VapC from an Actinomycetes bacterium is a ribonuclease, from a family known for its toxin–antitoxin systems. The site considered here is a mostly helical surface with a few adjoining loop residues, and the binder is a nanobody.

Target sequence: MLVLDTSVLVYASGADHPLREPAVRLLHDVVAARISATTTPEVLQEYAHVRARRRDRAGAFAQAERFAELLGPLTIVNTRDVLEGLRIWSQTSSLGAFDSVVAAVAISHGWEAVSSDRGFGSVAGLKWIDLAGY

Starting nanobody: QVQLQESGGGLVQPGGSLTLSCAASGYISSKYTIGWFRQAPGKENEGVAAIRLKGGSTTYADSVKGRFTISRDNAKDTVYLRMNSLKPEDTAIYYCASGIFDLDYPSQYVYWGQGTQVTVSS

Folding the sequences together gives this model.
């Protein structure tokens, strides 16, 4: 099972970028049932925020709703996940607090995190897939 | 492996109507979107209409809203594009494609049909 961070969603749905092709290929493999992937409601929230700044709020909602359909059922982030993520964050300088919670979710389920952020590679006990190598 | 086959193209007079069909064979996930795209001579490929296979939500390009209707026969793996009030500027090769997004970019669609010609001329 893969857990996707916001960067995957942003590159897959955005304009030309070298990371769009691997992001689109990954999501196609999910829809074709070659791989299993999910995300968190909070990733969709961050995605909608990023998309709305580049487009409009109605379009951002429509696209976030599409990702919820494609990646559902989403993984619920509970208090334990948040606190473990903040513990990771307190012990590393390479990830922000939000991404550290995504890492904690991946570790707690034995899943792999997919991201373009190399900071995921520094998290002990995390299986990280670099989006660029997908 | 999904295979898509268009049919129903042809020559029609301005103001006329035409219905295109897109038959899908092989496994197709209900999570796919089926879209119609068109390419006129010397122009970029552009999105026309799309329908999500789950829930049936539709999207249209502004240039065809009110004139074109995309629909799906749930009993058959077939998507239709009913084109009314056709204009010479609708002349193009029409492609159906399957992808994971609505009409944003053709590069985000993965499986493509071979195309069917629509010509609107007096």
């Amino acid at each position: 099972m893969l857990v996707l961070d916001t960067s995957v969603l942003v590159y897959a749905s955005g304009a030309d970028h070298p990371l769009r092709e691997p992001a689109v290929r990954l999501l196609h493999d999910v829809v074709a049932a070659r791989i299993s992937a999910t995300t968190t409601p909070e990733v969709l929230q961050e995605y909608a925020h990023v998309r709305a700044r580049r487009r409009d709020r109605a379009g951002a909602f429509a696209q976030a709703e599409r990702f919820a359909e494609l990646l559902g059922p989403l993984t619920i982030v509970n208090t334990r996940d948040v606190l473990e993520g903040l513990r990771i964050w307190s012990q590393t300088s390479s990830l922000g607090a939000f991404d550290s919670v995504v890492a904690a979710v991946a570790i707690s389920h034995g899943w792999e995190a997919v991201s373009s952020d190399r900071g995921f590679g520094s998290v002990a006990g995390l299986k990280w897939i670099d989006l660029a190598g997908y | 492996q999904v295979q898509l086959q268009e049919s129903g193209g042809g020559l029609v007079q301005p103001g006329g109507s035409l219905t295109l069909s897109c038959a899908a064979s092989g496994y197709i996930s209900s999570k796919y979107t089926i879209g119609w795209f068109r390419q006129a001579p010397g122009k970029e490929n552009e999105g026309v209409a799309a329908i999500r296979l789950k829930g049936g939500s539709t999207t249209y390009a502004d240039s065809v809203k009110g004139r074109f209707t995309i629909s799906r026969d749930n009993a058959k793996d077939t998507v239709y594009l009913r084109m009314n009030s056709l204009k010479p500027e609708d002349t193009a090769i029409y492609y159906c494609a399957s992808g994971i997004f609505d009409l944003d970019y053709p590069s985000q669609y993965v499986y493509w049909g071979q195309g069917t010609q629509v010509t609107v001329s007096s």

Nothing was measured in a lab: all structures and binding effects are computed predictions. Numbering runs sequentially along each chain, without an antibody scheme. Each round changed the parent, meaning the best nanobody so far, and the partners that its residues touch always belong to the target.

## Round 1: K31A/V110R

Lys31 in CDR1 rested on the target's Val31 and Leu70, and Val110 in CDR3 on His28. Predicted affinity after the changes was about the same, so the parent stayed. Ala31 lost the packing but kept a backbone hydrogen bond to Arg66, while Arg110 added contact with Arg25. Losses and gains may have cancelled.

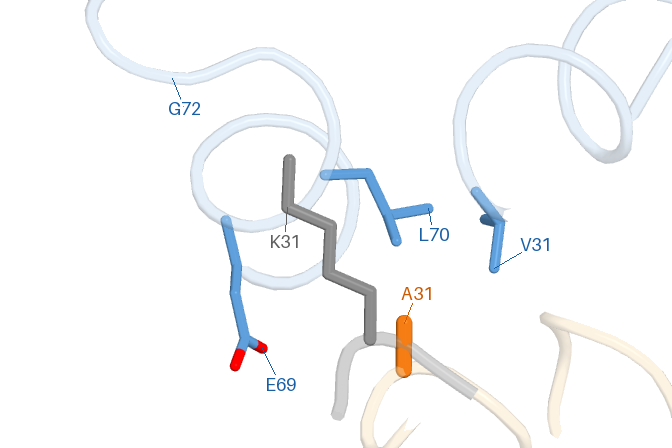
K31A near Val31 and Leu70, with the old side chain gray, the new one orange and target residues blue. Only one of the repeated predictions is pictured each time, with dashes for its possible hydrogen bonds; the description keeps to bonds found in a majority of the models.

## Round 2: T33I/S107F

Thr33 in CDR1 hydrogen-bonded to the target's Arg66, and Ser107 in CDR3 to Arg20. The predicted call was enhanced binding, and this became the parent. Ile33 now lay against Arg66, and Phe107 against Arg20 and Val24. The binder's Phe101 also reached Arg66 and Leu70, though its Asp104 lost a salt bridge to Arg51. Arginine has a long hydrocarbon stem, which probably made these larger nonpolar groups welcome.

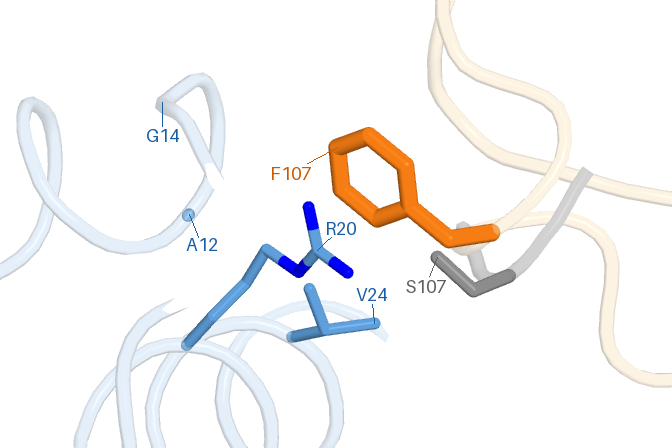
S107F beside target Arg20 and Val24.

## Round 3: K31Y/Y105N

Lys31 touched the target's Val31, Arg66 and Leu70. Tyr105 in CDR3 sat among Ser13, Gln63 and Arg51, hydrogen-bonding to the last. With both changed, the complex was predicted to form far less readily. No reliable pose emerged, leaving the cause unclear.

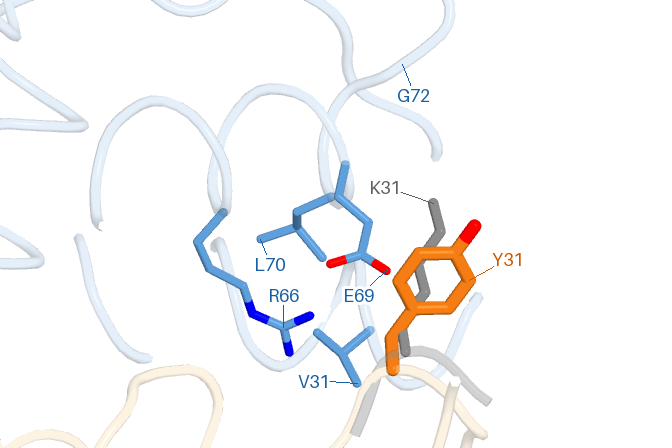
K31Y near target Val31, Arg66 and Leu70.

## Round 4: K31T/F101I

Lys31 changed again, alongside CDR3's Phe101, which nestled among the target's Ala12, Ser13, Gln63, Arg66, Phe67 and Leu70. The computed binding outlook was strongly negative. The nanobody could not be placed with confidence, but isoleucine plausibly failed to fill the ring's space.

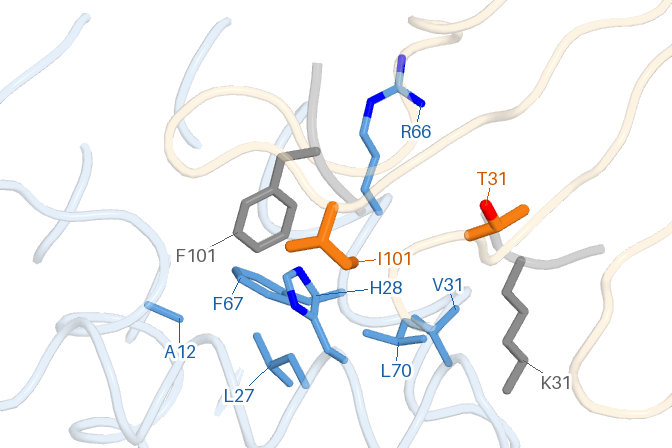
K31T/F101I with target Ala12, Val31, Phe67 and Leu70.

## Round 5: R52N/D104E/V110L

Arg52 in CDR2 formed a salt bridge with the target's Glu69 but sat close to the positive Arg66. Asp104 paired with Arg55, and Val110 touched His28. Predicted affinity increased over the parent, and all three changes were kept.

Asn52 hydrogen-bonded to Glu69, Glu104 retained the salt bridge, and Leu110 spanned Val24 and His28. Reduced repulsion and broader packing could both have helped, though neither was tested alone.

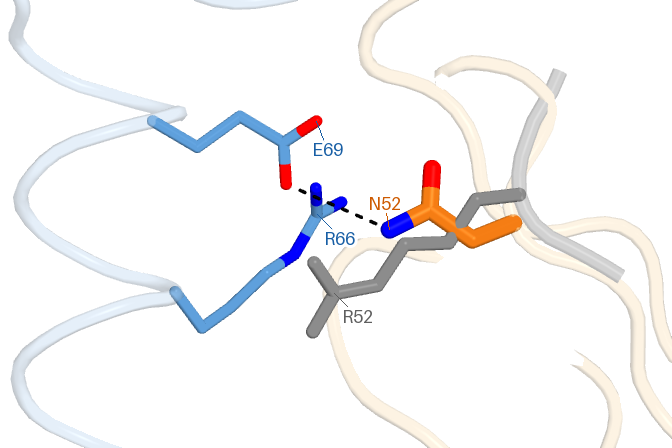
R52N beside target Arg66 and Glu69.

## Round 6: I100S/F101T/Q108T

In CDR3, Ile100 pressed on the target's Leu27, His28 and Val31, with its backbone bonded to Arg66. Phe101 filled the neighbouring hollow, and Gln108 met Val24 and His28. The prediction called for greatly reduced binding. The nanobody shifted pose, with Ser100 on His28, Thr108 on Leu27 and Thr101 lacking a stable partner. Small polar groups probably could not replace the nonpolar bulk.

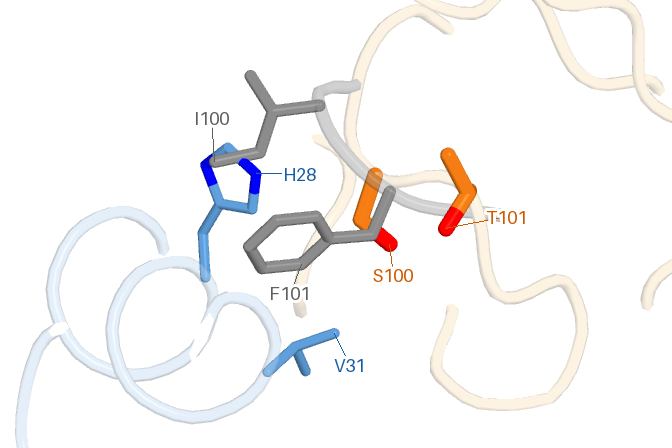
I100S/F101T near target His28 and Val31, with the old binder overlaid on the new pose.

## Round 7: S29G/Y32E/Y105F

In CDR1, Ser29 and Tyr32 both touched the target's Val31, the serine bonding to its backbone. Tyr105 met Ser13 and Gln63 and hydrogen-bonded to Arg55. Upon these changes, the modelled complex formed less readily. Gly29 lost contact, Glu32 stayed on Val31, and Phe105 lay among Ser13, Arg51 and Gln63. Missing hydrogen bonds, or a charge beside valine, may explain the decline.

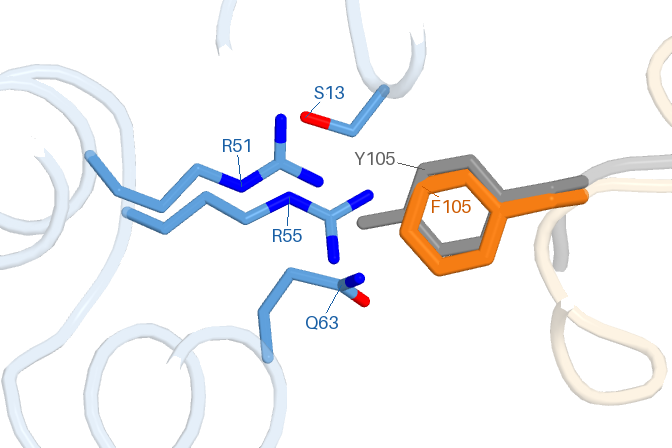
Y105F among target Ser13, Arg51, Arg55 and Gln63.

## Round 8: I100V/Y111F

Ile100 covered the target's Leu27, His28 and Val31, while Tyr111 in CDR3 hydrogen-bonded to Arg34. The predicted outlook for binding was sharply negative. Only a methyl group and a hydroxyl were removed, yet no dependable pose remained to show which mattered.

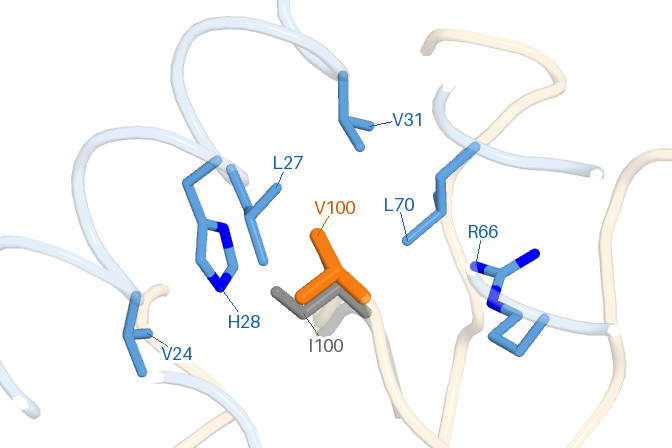
I100V near target Leu27, His28 and Val31.

## Round 9: K54L/I100K

Lys54 in CDR2 leaned on the target's Glu69, and Ile100 on the helix carrying Leu27 and Val31. Computed affinity fell far below the parent's. The new contacts were uncertain, but burying a lysine charge against that nonpolar patch would likely be costly.

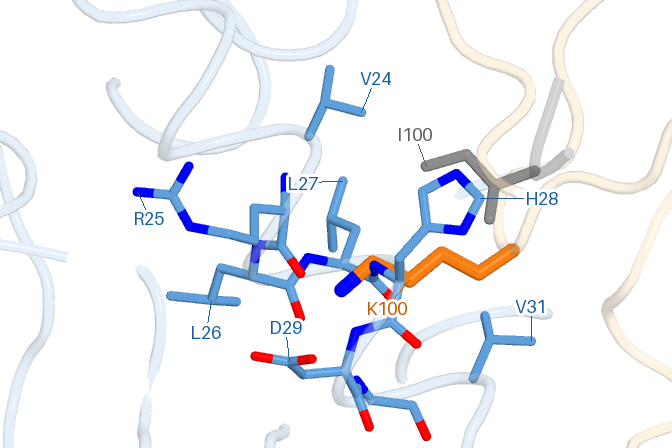
I100K overlaid on the parent's pose, near target Leu27, His28 and Val31.

## Round 10: I33V/F107L

Ile33 rested on the target's Arg66, and Phe107 bridged Arg20 and Val24. The predicted call was much weaker binding. Val33 only grazed Arg66, while Leu107 kept Arg20 but lost Val24. Both replacements were nonpolar, suggesting that reach mattered as well as greasiness.

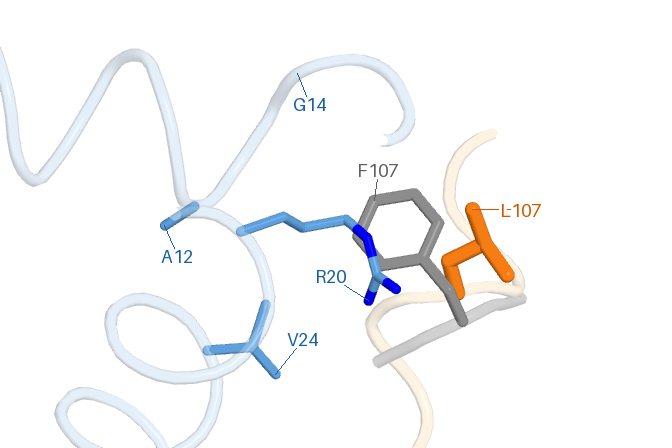
F107L beside target Arg20 and Val24.

## Round 11: G99A/I100T

Gly99 in CDR3 brushed the target's His28, next to Ile100's seat on the same helix. After the changes, the complex was expected to form far less readily. No trustworthy pose was found. Threonine may have been too small and polar, or alanine may have restricted the loop.

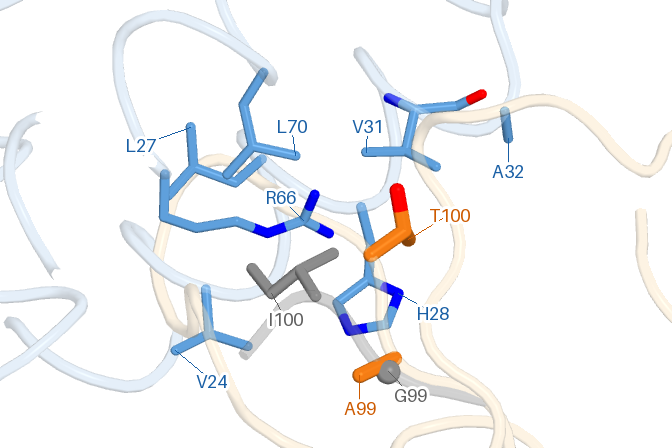
G99A/I100T overlaid on the parent's pose, near target Leu27, His28 and Val31.

## Round 12: S98T/F107M

Ser98 in CDR3 skimmed the target's His28, and Phe107 covered Arg20 and Val24. The modelled binding outlook was much poorer. Thr98 remained marginal, Met107 held only Arg20, and the binder's Leu110 also lost Val24. A flexible chain was perhaps a poor substitute for a flat ring.

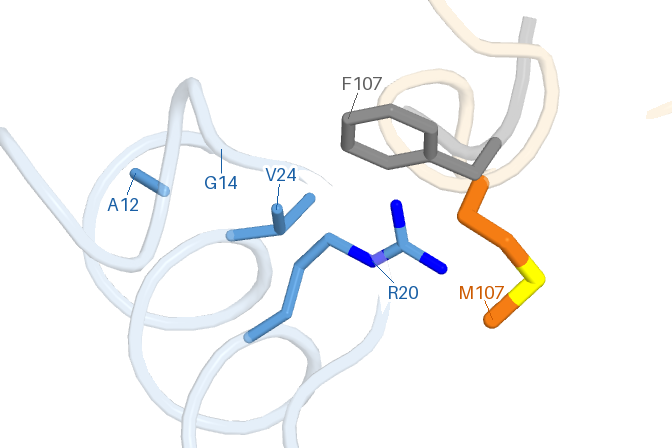
F107M beside target Arg20 and Val24.

## Round 13: I100V/F107S/Q108I

Ile100, Phe107 and Gln108 together lined the target helix from Arg20 to Val31. Relative to the parent, predicted affinity decreased steeply. There was no reliable pose to inspect, although shrinking two side chains on that helix plausibly removed too much packing.

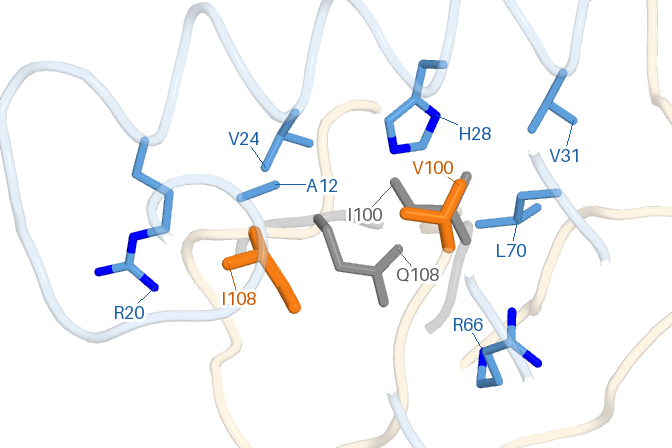
I100V/Q108I near target Arg20, Val24, His28 and Val31.

## Round 14: Y27L/S29T/G99Y

Tyr27 in CDR1 touched the target's Ala32, Ser29 bonded to Val31's backbone, and Gly99 just reached His28. The computed verdict was greatly reduced binding. The pose was unresolved, so crowding by Tyr99 and weakened CDR1 contacts were only possibilities.

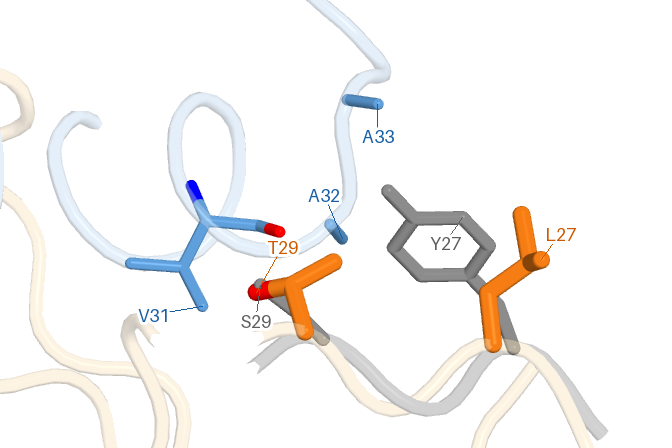
Y27L/S29T overlaid on the parent's pose, beside target Val31, Ala32 and Ala33.

## Round 15: Q108G/Y111F

Gln108 touched the target's Val24 and used its backbone to bond to His28, while Tyr111 bonded to Arg34. Upon these changes, the complex was predicted to form more readily, giving a new parent.

Gly108 kept the backbone bond, Phe111 settled on His28, and Ile100 gained Val24, although the binder's Glu104 and Tyr105 lost their links to Arg55. Glycine may have let the loop fit the helix more closely. Since Y111F was tolerated here, I100V became the likelier cause of round 8's decline.

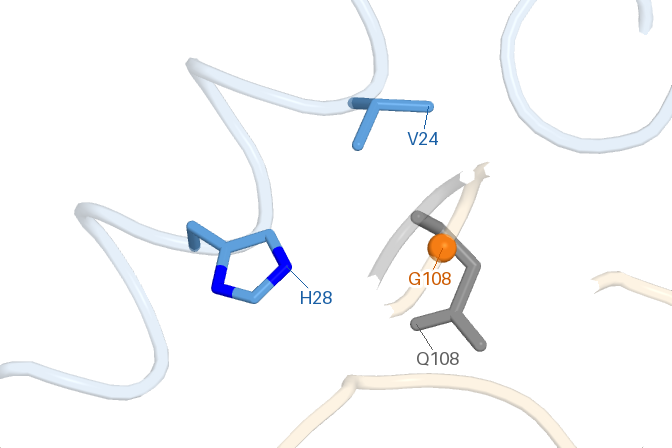
Q108G beside target Val24 and His28.

## Round 16: F107S/L110K

Phe107 now touched the target's Ser13, Arg20 and Val24, and Leu110 covered Val24 and His28. The predicted binding outlook was strongly unfavorable. Ser107 made only glancing contact, Lys110 lost Val24 and approached the positive Arg34, and the binder's Tyr27 and Ser29 disengaged. Lost packing and repulsion probably combined.

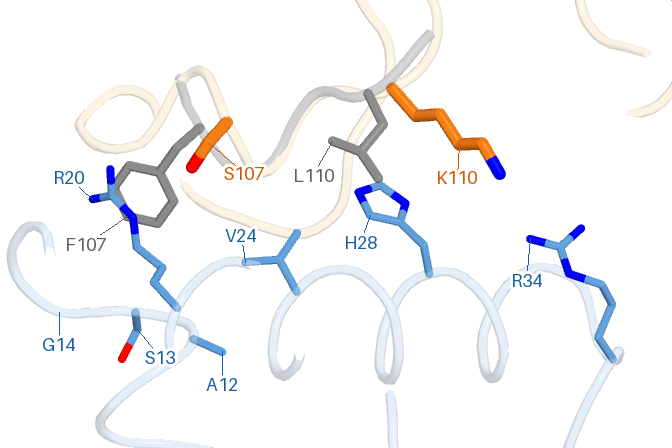
F107S/L110K near target Arg20, Val24, His28 and Arg34.

## Round 17: Y32L/F107V

Tyr32 lay on the target's Val31, and Phe107 across Ser13, Arg20 and Val24. Modelled affinity dropped far below the parent's. Leu32 retained its contact, but Val107 reached only Arg20. The binder's Ile100, Phe101 and Tyr105 also lost partners, hinting at a wider disturbance of CDR3.

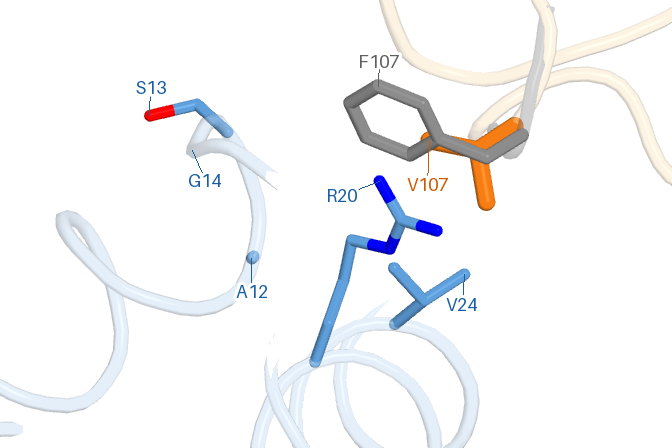
F107V near target Ser13, Arg20 and Val24.

## Round 18: S29Y/F107Y

Ser29 bonded to the backbone of the target's Val31, and Phe107 occupied the same patch as before. The predicted call was severely reduced binding. Tyr29 found no lasting contact. Tyr107 stayed on Ser13 and Arg20 and bonded to Ser13's backbone, but left Val24. The new hydrogen bond apparently could not offset the losses.

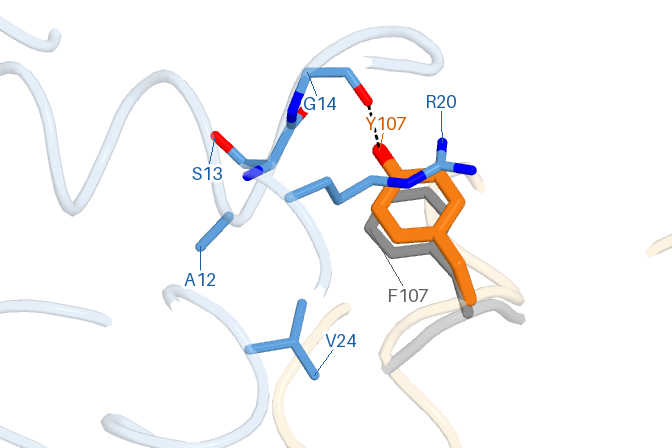
F107Y near target Ser13, Arg20 and Val24.

## The resulting design

The best design came from round 15 and carried T33I/R52N/D104E/S107F/Q108G/V110L/Y111F. It was predicted to bind far better than the start, with a confidently modelled interface.

Final sequence: QVQLQESGGGLVQPGGSLTLSCAASGYISSKYIIGWFRQAPGKENEGVAAINLKGGSTTYADSVKGRFTISRDNAKDTVYLRMNSLKPEDTAIYYCASGIFDLEYPFGYLFWGQGTQVTVSS

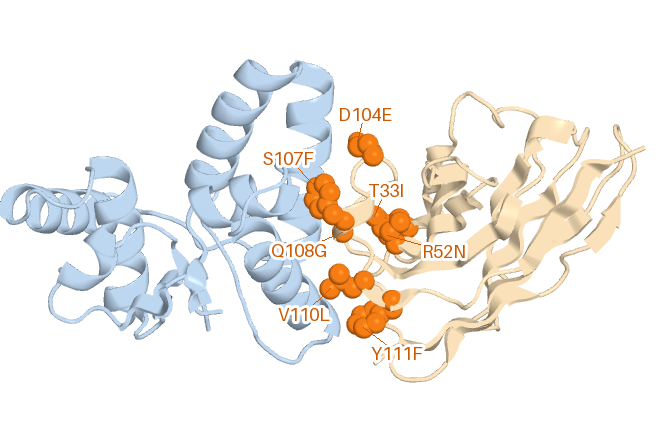
The final complex, with the target pale blue, the binder pale orange and side chains that differ from the start as orange spheres.

The predictions favor a CDR3 that lays nonpolar side chains along the target helix from Arg20 to Val31: isoleucine at binder position 100, phenylalanine at 107 and 111, and leucine at 110, with glycine at 108. The binder's Phe101 fills the hollow by the target's Ala12 and Phe67, and its Tyr105 meets Ser13 and Arg51. Outside CDR3, the favored binder has Ser29 bonding to the target backbone, Ile33 against Arg66, and a neutral Asn52 facing Glu69.

Because changes always came in groups, individual roles remain inferences. Still, every variant replacing Ile100, Phe101 or Phe107 was predicted to bind far worse, even with similar side chains. The predictions favor leaving those three intact, avoiding smaller or more polar substitutes, and keeping positive charges away from the target's Arg34 and Arg66.